# Mutational analysis of an antibody Fv designed against a PqqD family protein

The target was a PqqD family protein from an unclassified Sphingomonas, possibly a single domain of it. The site comprised a group of strands and loops together with the adjoining helices.

Target sequence: METRQVIFRKNIGQFLETEIDGEAVLMKVETGRFNALKETGMAIWQAIDGHRDPAAIAASLAERYDIAPDICAADIDAFLRELEQAGFVVAA

Starting Fv: VH: QVQLQESGPGLVKPSQTLSLTCTVSGYSITDLGYWNWIRQHPGKGLEWIGYINFRGSTRYNPSLKSRVTISRDTSKNQFSLKLSSVTAADTAVYYCARKRQALDYWGQGTLVTVSS VL: DVVMTQSPLSLPVTLGQPASISCRSSQSELSPGMSEIVEWFQQRPGQSPRLLIYGTSNRASGVPDRFSGSGSGTDFTLKISRVEAEDVGVYYCYQQTDDTATFGQGTKLEIK

In silico complex, binder last:
């Protein structure tokens, strides 16, 4: 059974967001572990508002950028699952 | 200026418990931070032991977890390491260190020798 | 259980020449949108370790600009553009995971 498209929200209170040398960096509060967000990951992260499934995020990114992004909803879902495993998002 | 200083016995007998204290000045251990113990065997590299975070939660190196306890005394701004059932293999220089974005402040280190 | 593997373990360098130290994490690569980060430490003979690089590529306060860090995925590099006598010591990479933290084995830099 394939995974359903899930709406995620940021796990507020369990991470800190900061910037190192112009790159967004997320810190898990419990452990102090850091992860850096790269171009595509930063764009997806900025589009997470607690109300968008992966397809809605893809639409938001296409609207925000002058060129149609080559990012499909499946890639966005996979990245959101990676963020969930790292503790930065939870199912809304 | 943040400073960390290790203290404790330099000689411990086998099967006993190694006990060290790190005294922190210039920063509260209840403010954001992760309070680490790290050791270095003679002529060898660095080995992470564990930390206690600013909320009192702990994480330990899996290879040492059964023998390690890290605790704190917030009224003295200190955190401590206990390592039980020591052997000669636990002879090392022991460091305490603060992590925020990185392990930015380290103590001077204290040599603990485990010997009869 | 994550292992940080440094290469080389011994690095003799002529004064004024560049030096490069690599560090590889055994951790699985993240997707292109996210990366792990590492720290680099210098330990001069008889001293405590000193933070050189944090966030993979950012020099700590007081660290000369001849030191630089880079990397992504599982491969990270510390470079010294022009080695000076004061750079003698052992260099460690460091990575924290969910439940543990790990140092590399160390790279001993010597002047030949």
């Amino acid at each position: 059974m394939e995974t359903r498209q899930v709406i995620f929200r940021k796990n507020i209170g369990q991470f800190l967001e900061t910037e190192i040398d112009g790159e967004a960096v997320l810190m898990k509060v419990e452990t102090g572990r850091f992860n850096a967000l790269k171009e595509t990951g930063m764009a997806i992260w900025q589009a997470i508002d607690g109300h968008r499934d992966p397809a809605a995020i893809a639409a938001s990114l296409a609207e925000r950028y002058d060129i149609a992004p080559d990012i499909c909803a499946a890639d966005i879902d996979a990245f959101l699952r990676e963020l969930e495993q790292a503790g930065f998002v939870v199912a809304a | 200026q943040v400073q960390l200083q290790e203290s404790g016995p330099g000689l411990v007998k086998p099967s006993q418990t190694l006990s060290l204290t790190c005294t922190v000045s210039g920063y509260s251990i209840t403010d954001l931070g992760y309070w680490n113990w790290i050791r270095q065997h003679p002529g060898k590299g660095l080995e992470w032991i564990g930390y206690i975070n600013f909320r009192g939660s702990t994480r330990y190196n899996p290879s040492l977890k059964s023998r390690v306890t890290i605790s704190r005394d917030t009224s003295k701004n200190q955190f401590s390491l206990k390592l039980s059932s020591v052997t000669a293999a636990d002879t090392a220089v022991y460091y305490c260190a603060r992590k925020r974005q990185a392990l930015d402040y380290w103590g001077q280190g204290t040599l603990v020798t485990v010997s009869s | 259980d994550v292992v940080m593997t440094q290469s080389p373990l011994s690095l003799p360098v002529t004064l004024g020449q560049p030096a490069s130290i690599s560090c590889r994490s055994s951790q699985s690569e993240l997707s292109p949108g996210m990366s792990e980060i590492v720290e680099w430490f210098q330990q001069r003979p008889g001293q405590s370790p000193r933070l050189l690089i944090y966030g993979t590529s950012n020099r700590a306060s007081g660290v000369p600009d001849r030191f630089s860090g880079s990397g992504s995925g599982t491969d990270f590099t510390l470079k010294i553009s022009r080695v000076e006598a004061e750079d003698v010591g052992v260099y460690y990479c460091y990575q924290q995971t969910d439940d543990t933290a790990t140092f590399g084995q160390g790279t001993k830099l010597e002047i030949k």

All structures and binding effects were computed rather than measured. Binder residues are labelled HC (heavy chain) or LC (light chain), unlabelled residues belong to the target, and numbering is sequential along each chain. Each design was compared with its parent sequence, the best obtained up to that point.

## 1. LC N58S

LC N58S, in CDR-L2, was predicted to be favorable for binding. LC Asn58 had rested against Ile20, whereas serine formed a hydrogen bond with Asp21. A short hydroxyl donor probably suited this acidic loop residue. The design became the parent sequence.

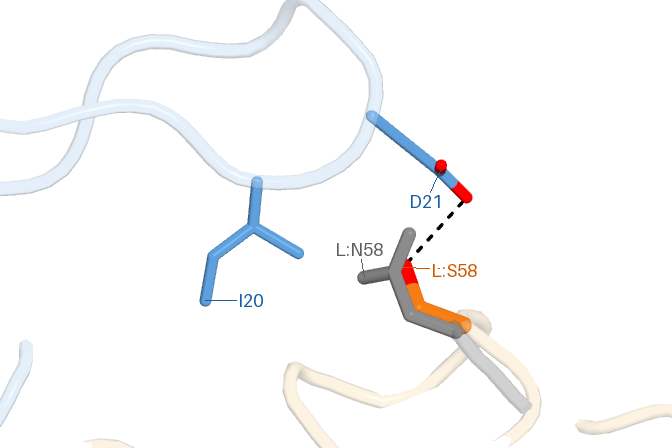
LC N58S beside Ile20 and Asp21, with the old side chain in gray, the new one in orange and target residues in blue. In every panel, a dashed line is a polar contact in that particular model; the discussion ignores those that don't recur across predictions.

## 2. HC F54M and LC Q96R

With HC F54M and LC Q96R, modelled binding moved downward. In CDR-H2, HC Phe54 had packed against Val29, which methionine only grazed. In CDR-L3, LC Arg96 kept the glutamine's contacts with Thr31 and Arg33 and also reached Gly32, while HC Lys99 lost its hydrogen bond to the Gly32 backbone. Poorer packing or a positive charge beside Arg33 could have been responsible. Neither mutation was kept.

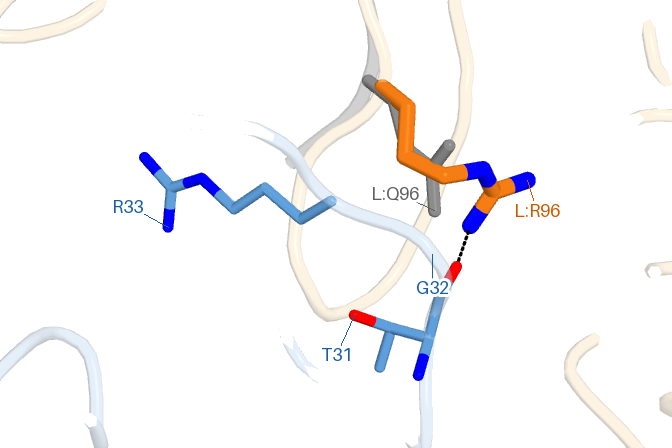
LC Q96R with Thr31, Gly32 and Arg33.

## 3. HC R100S

HC R100S, in CDR-H3, left the binder about as sticky toward the target in the prediction. Both arginine and serine made only marginal contact with Phe34. The HC Lys99 bond to Gly32 was lost, suggesting that it mattered little. The parent sequence was unchanged.

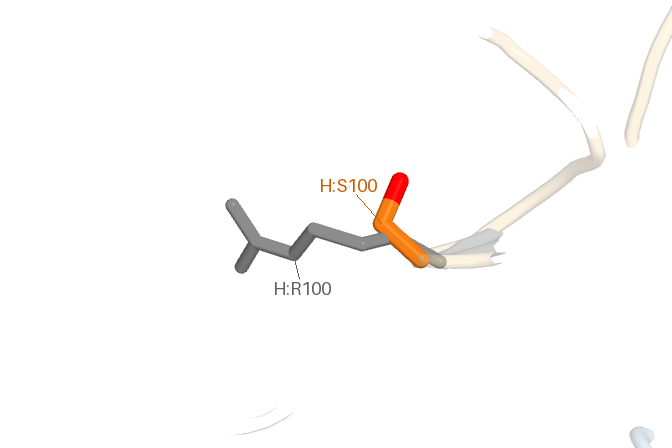
HC R100S, with no target residue close enough to be drawn.

## 4. HC Y34E

The predicted effect of HC Y34E, in CDR-H1, was strongly unfavorable. HC Tyr34 had lain against Met27, Val29, Thr31 and Gly32 and hydrogen-bonded to the Val29 backbone. The glutamate variant could not be placed on the target reliably. Replacing a broad ring with a charge at a largely nonpolar patch probably removed an anchor, and the mutation was dropped.

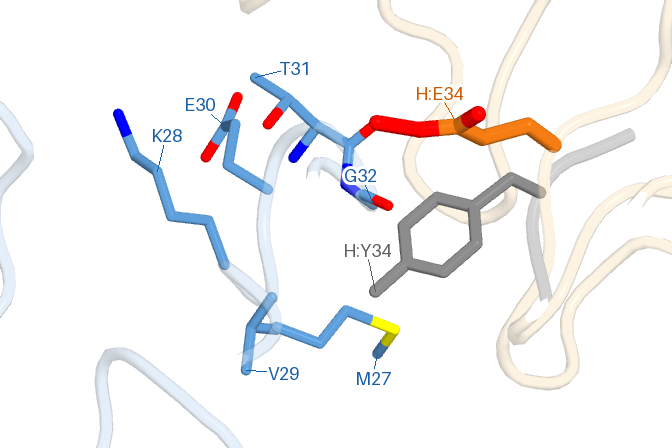
HC Y34E with the target segment from Met27 to Gly32.

## 5. HC R100S and LC E36I

Per the model, binding moved upward after HC R100S and LC E36I. In CDR-L1, LC Glu36 had formed a salt bridge with Arg33 and a hydrogen bond with Asn35. Isoleucine gave up both and only brushed Phe34 and Asn35, while HC position 100 remained peripheral.

Elsewhere, LC Asp98 gained packing against Lys28 and a hydrogen bond to Thr31, and LC Ser57 bonded to Asp21. HC Lys99 lost its bond to Gly32, and packing lapsed between LC Met34 and Leu83 and between LC Gln96 and Arg33. Since HC R100S alone had been neutral, LC E36I likely supplied the gain, perhaps by letting neighboring loops settle differently. Both mutations were carried forward.

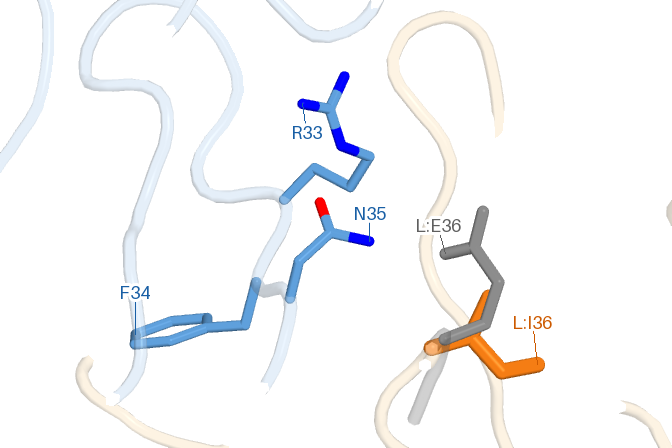
LC E36I with Arg33, Phe34 and Asn35.

## 6. LC S31K

LC S31K, in CDR-L1, was predicted to make the binder much less sticky. LC Ser31 had hydrogen-bonded to Glu82 through both its backbone and its hydroxyl. Lysine kept the backbone bond, but its side chain merely lay against the glutamate without forming a salt bridge. A well-placed hydroxyl appeared more valuable than an opposite charge, so serine was retained.

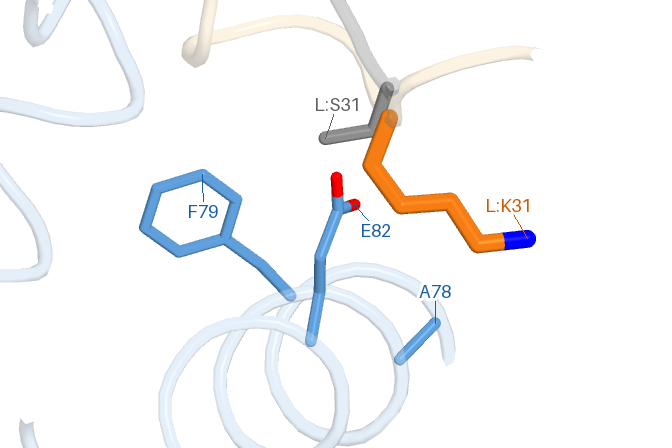
LC S31K with Ala78, Phe79 and Glu82.

## 7. HC N53K and LC Y54F

HC N53K with LC Y54F was strongly unfavorable for computed binding. HC Asn53, in CDR-H2, had bonded to the Glu30 backbone, and the framework residue LC Tyr54 had packed against Ile20. No dependable pose emerged for the variant. Lysine may have been too long for the backbone bond, but the lost tyrosine hydroxyl could also have contributed. Both mutations were discarded.

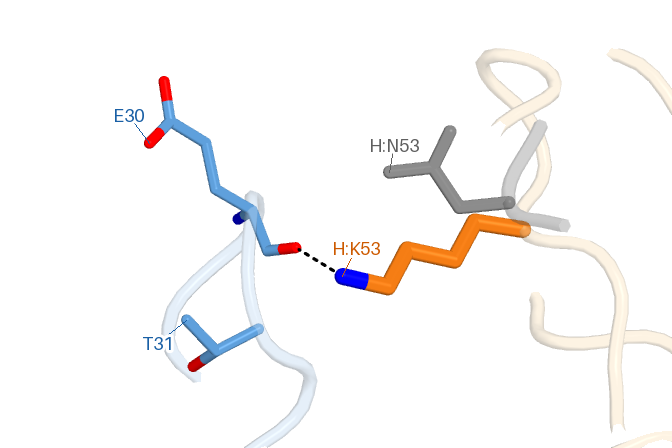
HC N53K with Glu30 and Thr31.

## 8. LC S35T

Modelled binding fell sharply after LC S35T, in CDR-L1. Threonine preserved the serine's backbone hydrogen bonds to Asn35 and Ala36 and added packing against Lys38. LC Met34 regained Leu83, while HC Tyr51 lost its bond to the Thr31 backbone. These changes did not readily explain so large a drop, although a branched side chain may have strained the closely paired backbones. The mutation was not adopted.

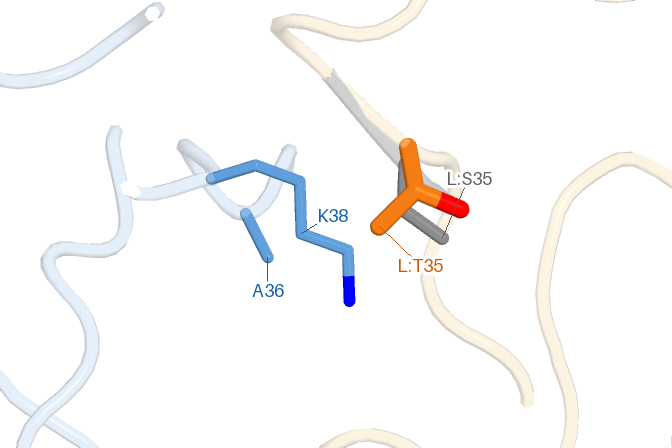
LC S35T with Ala36 and Lys38.

## 9. HC R55W

HC R55W, in CDR-H2, rendered the binder far less sticky in the model. HC Arg55 had only skimmed Gly13 and Val29, and tryptophan found no stable contact. HC Ser57 also lost its hydrogen bond to Glu30. The bulky ring may have disturbed the loop, or the positive charge may have helped near Glu30. Arginine was retained.

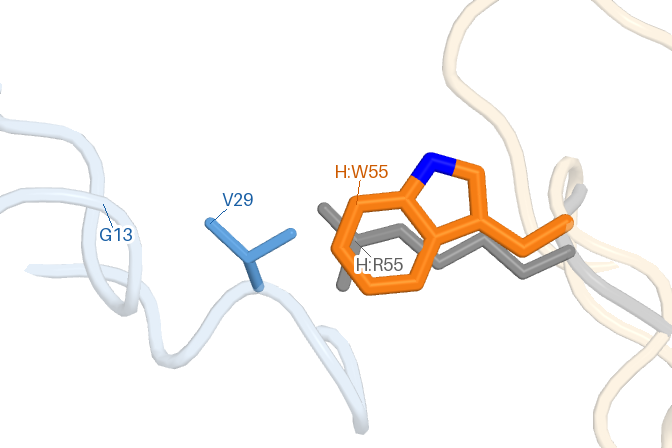
HC R55W with Gly13 and Val29.

## 10. LC G33H

LC G33H, in CDR-L1, was predicted to be neutral for binding. Histidine kept the glycine's backbone bond to Lys38, bonded to Thr40 and packed against Gly41, Ile44 and Phe79. LC Met34 and LC Gln96 recovered their packing on Leu83 and Arg33, respectively. However, LC Ser57 lost Asp21 and LC Asp98 no longer packed against Thr31, which may have offset the gains. The parent sequence stood.

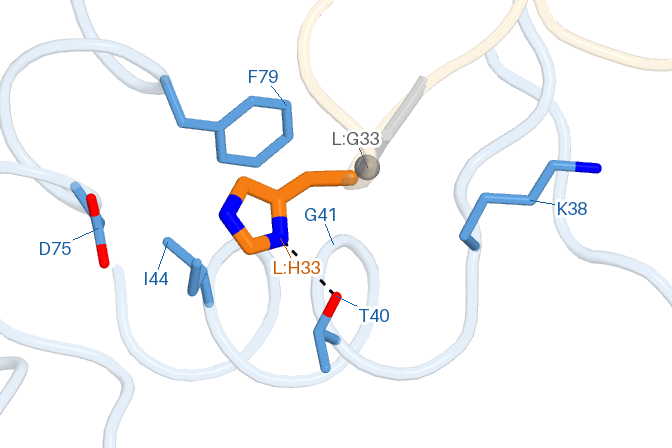
LC G33H with Lys38, Thr40, Gly41, Ile44, Asp75 and Phe79.

## 11. LC Q96N

After LC Q96N, computed binding moved neither up nor down appreciably. The shorter amide kept the hydrogen bond to the Thr31 backbone and added one to the Gly32 backbone. Either amide apparently served this turn, and glutamine was retained.

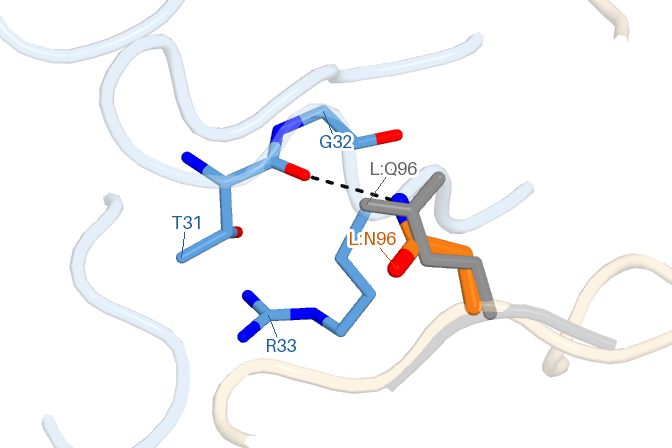
LC Q96N with Thr31, Gly32 and Arg33.

## 12. HC Q101L

HC Q101L, in CDR-H3, made the binder no more or less sticky in the prediction. Leucine packed against Phe34 as glutamine had, suggesting that the contact relied on side-chain bulk more than polarity. The mutation was not carried forward.

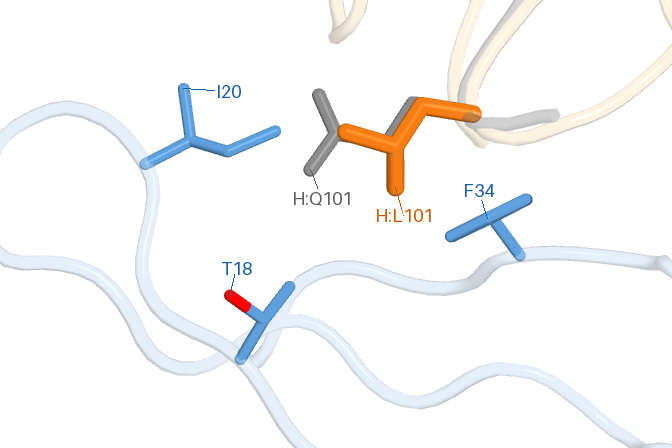
HC Q101L with Thr18, Ile20 and Phe34.

## 13. HC N53E and LC M34W

The predicted effect of HC N53E with LC M34W was strongly unfavorable. HC Glu53 lost the asparagine's bond to the Glu30 backbone, and HC Tyr51 and HC Ser57 lost their bonds to Thr31 and Glu30, respectively. In CDR-L1, tryptophan kept the methionine's packing against Asn35, Leu37, Phe79 and Glu82, extended to Leu83 and Phe88, and hydrogen-bonded to Glu82. LC Gln96 gained contact with Arg33, but LC Leu30 left Glu82.

Repulsion between HC Glu53 and Glu30 was a plausible cause, although crowding by tryptophan could not be excluded. Neither mutation was kept.

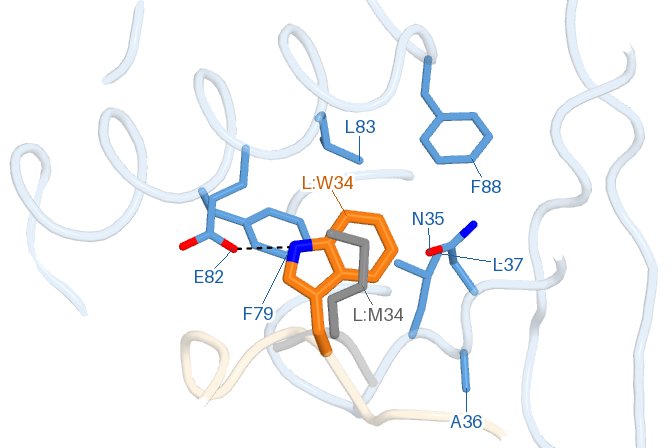
LC M34W with Asn35, Leu37, Phe79, Glu82, Leu83 and Phe88.

## 14. LC S31D

Per the model, binding moved steeply downward after LC S31D. The serine's hydrogen bonds to Glu82 disappeared, and aspartate made no persistent target contact, probably because the like charges repelled. Together with the lysine result, this pointed to a need for a small, neutral hydrogen-bond donor. Serine was again retained.

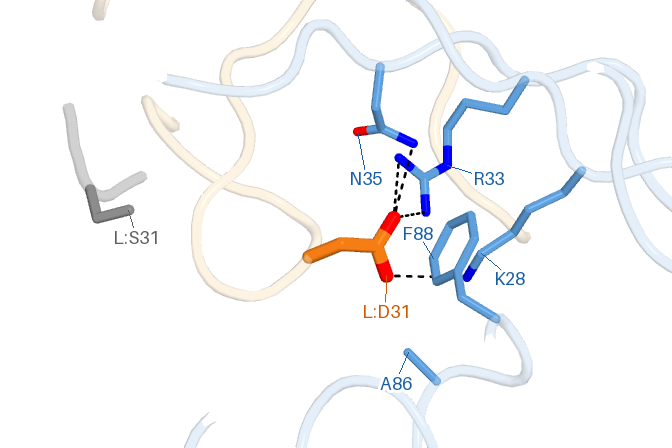
LC S31D, with the old binder overlaid on the new pose, shown with Lys28, Arg33, Asn35, Ala86 and Phe88.

## 15. LC G33K

LC G33K was predicted to make the binder stickier toward the target. Lysine preserved the backbone bond to Lys38 and packed against Gly41, Ile44 and Phe79, while LC Met34 lost contact with Phe79. Histidine had reached the same surface without benefit, so packing alone did not explain the gain. The flexible lysine may have fitted better, since the LC Ser57 and LC Asp98 contacts survived. The mutation was adopted.

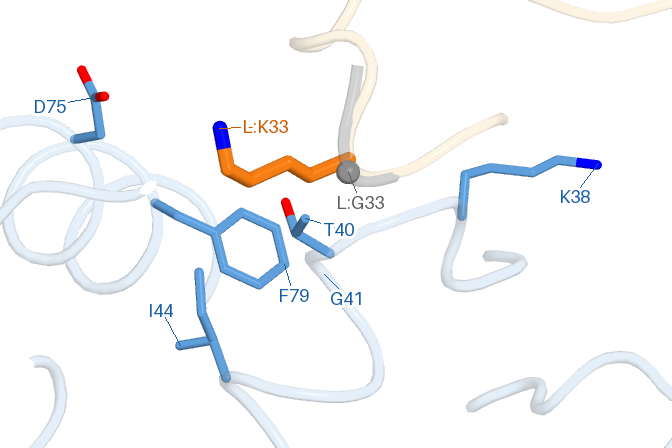
LC G33K with Lys38, Thr40, Gly41, Ile44, Asp75 and Phe79.

## Best design and target preferences

Design 15 was the best overall, combining HC R100S with LC G33K, E36I and N58S. It was predicted to bind far better than the starting Fv, with a confidently modelled interface.

Final Fv: VH: QVQLQESGPGLVKPSQTLSLTCTVSGYSITDLGYWNWIRQHPGKGLEWIGYINFRGSTRYNPSLKSRVTISRDTSKNQFSLKLSSVTAADTAVYYCARKSQALDYWGQGTLVTVSS VL: DVVMTQSPLSLPVTLGQPASISCRSSQSELSPKMSIIVEWFQQRPGQSPRLLIYGTSSRASGVPDRFSGSGSGTDFTLKISRVEAEDVGVYYCYQQTDDTATFGQGTKLEIK

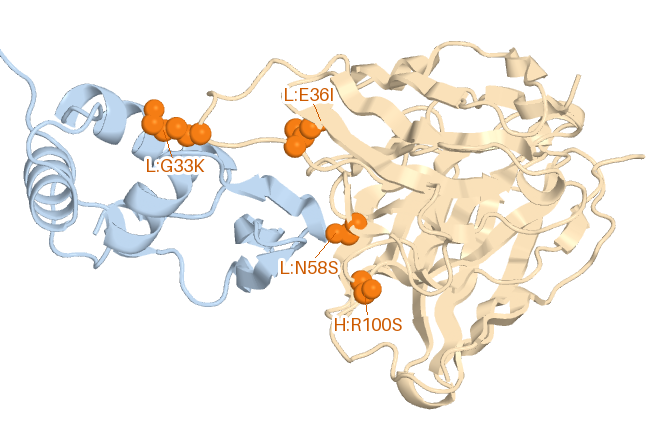
The final complex, with the target in pale blue, the binder in pale orange and side chains that differ from the start as orange spheres.

Around the Val29–Gly32 turn, the predictions favored an aromatic anchor at HC Tyr34 and an intact CDR-H2. That loop supplied backbone recognition through HC Tyr51 and HC Asn53, packing through HC Phe54, and polar contacts with Glu30 through HC Ser57 and HC Arg59. Nearby, LC Asp98 formed salt bridges with Lys28 and Arg33.

In CDR-L1, the predictions favored serine at LC 31 facing Glu82, serine at LC 35 along the target strand, and a long, flexible lysine at LC 33 against the helices. Isoleucine appeared preferable to glutamate at LC 36, despite the lost salt bridge. In CDR-L2, a small hydroxyl at LC 58 suited Asp21. LC 96, HC 100 and HC 101 tolerated asparagine, serine and leucine, respectively.

The predictions argued against glutamate at HC 34, either charge at LC 31, threonine at LC 35 and tryptophan at HC 55. Charged residues at HC 53 were also suspect, though they were tested only alongside other mutations. Added contacts offered no predicted benefit when the hydrogen bonds to Asp21, Glu30 or Thr31 were lost in exchange.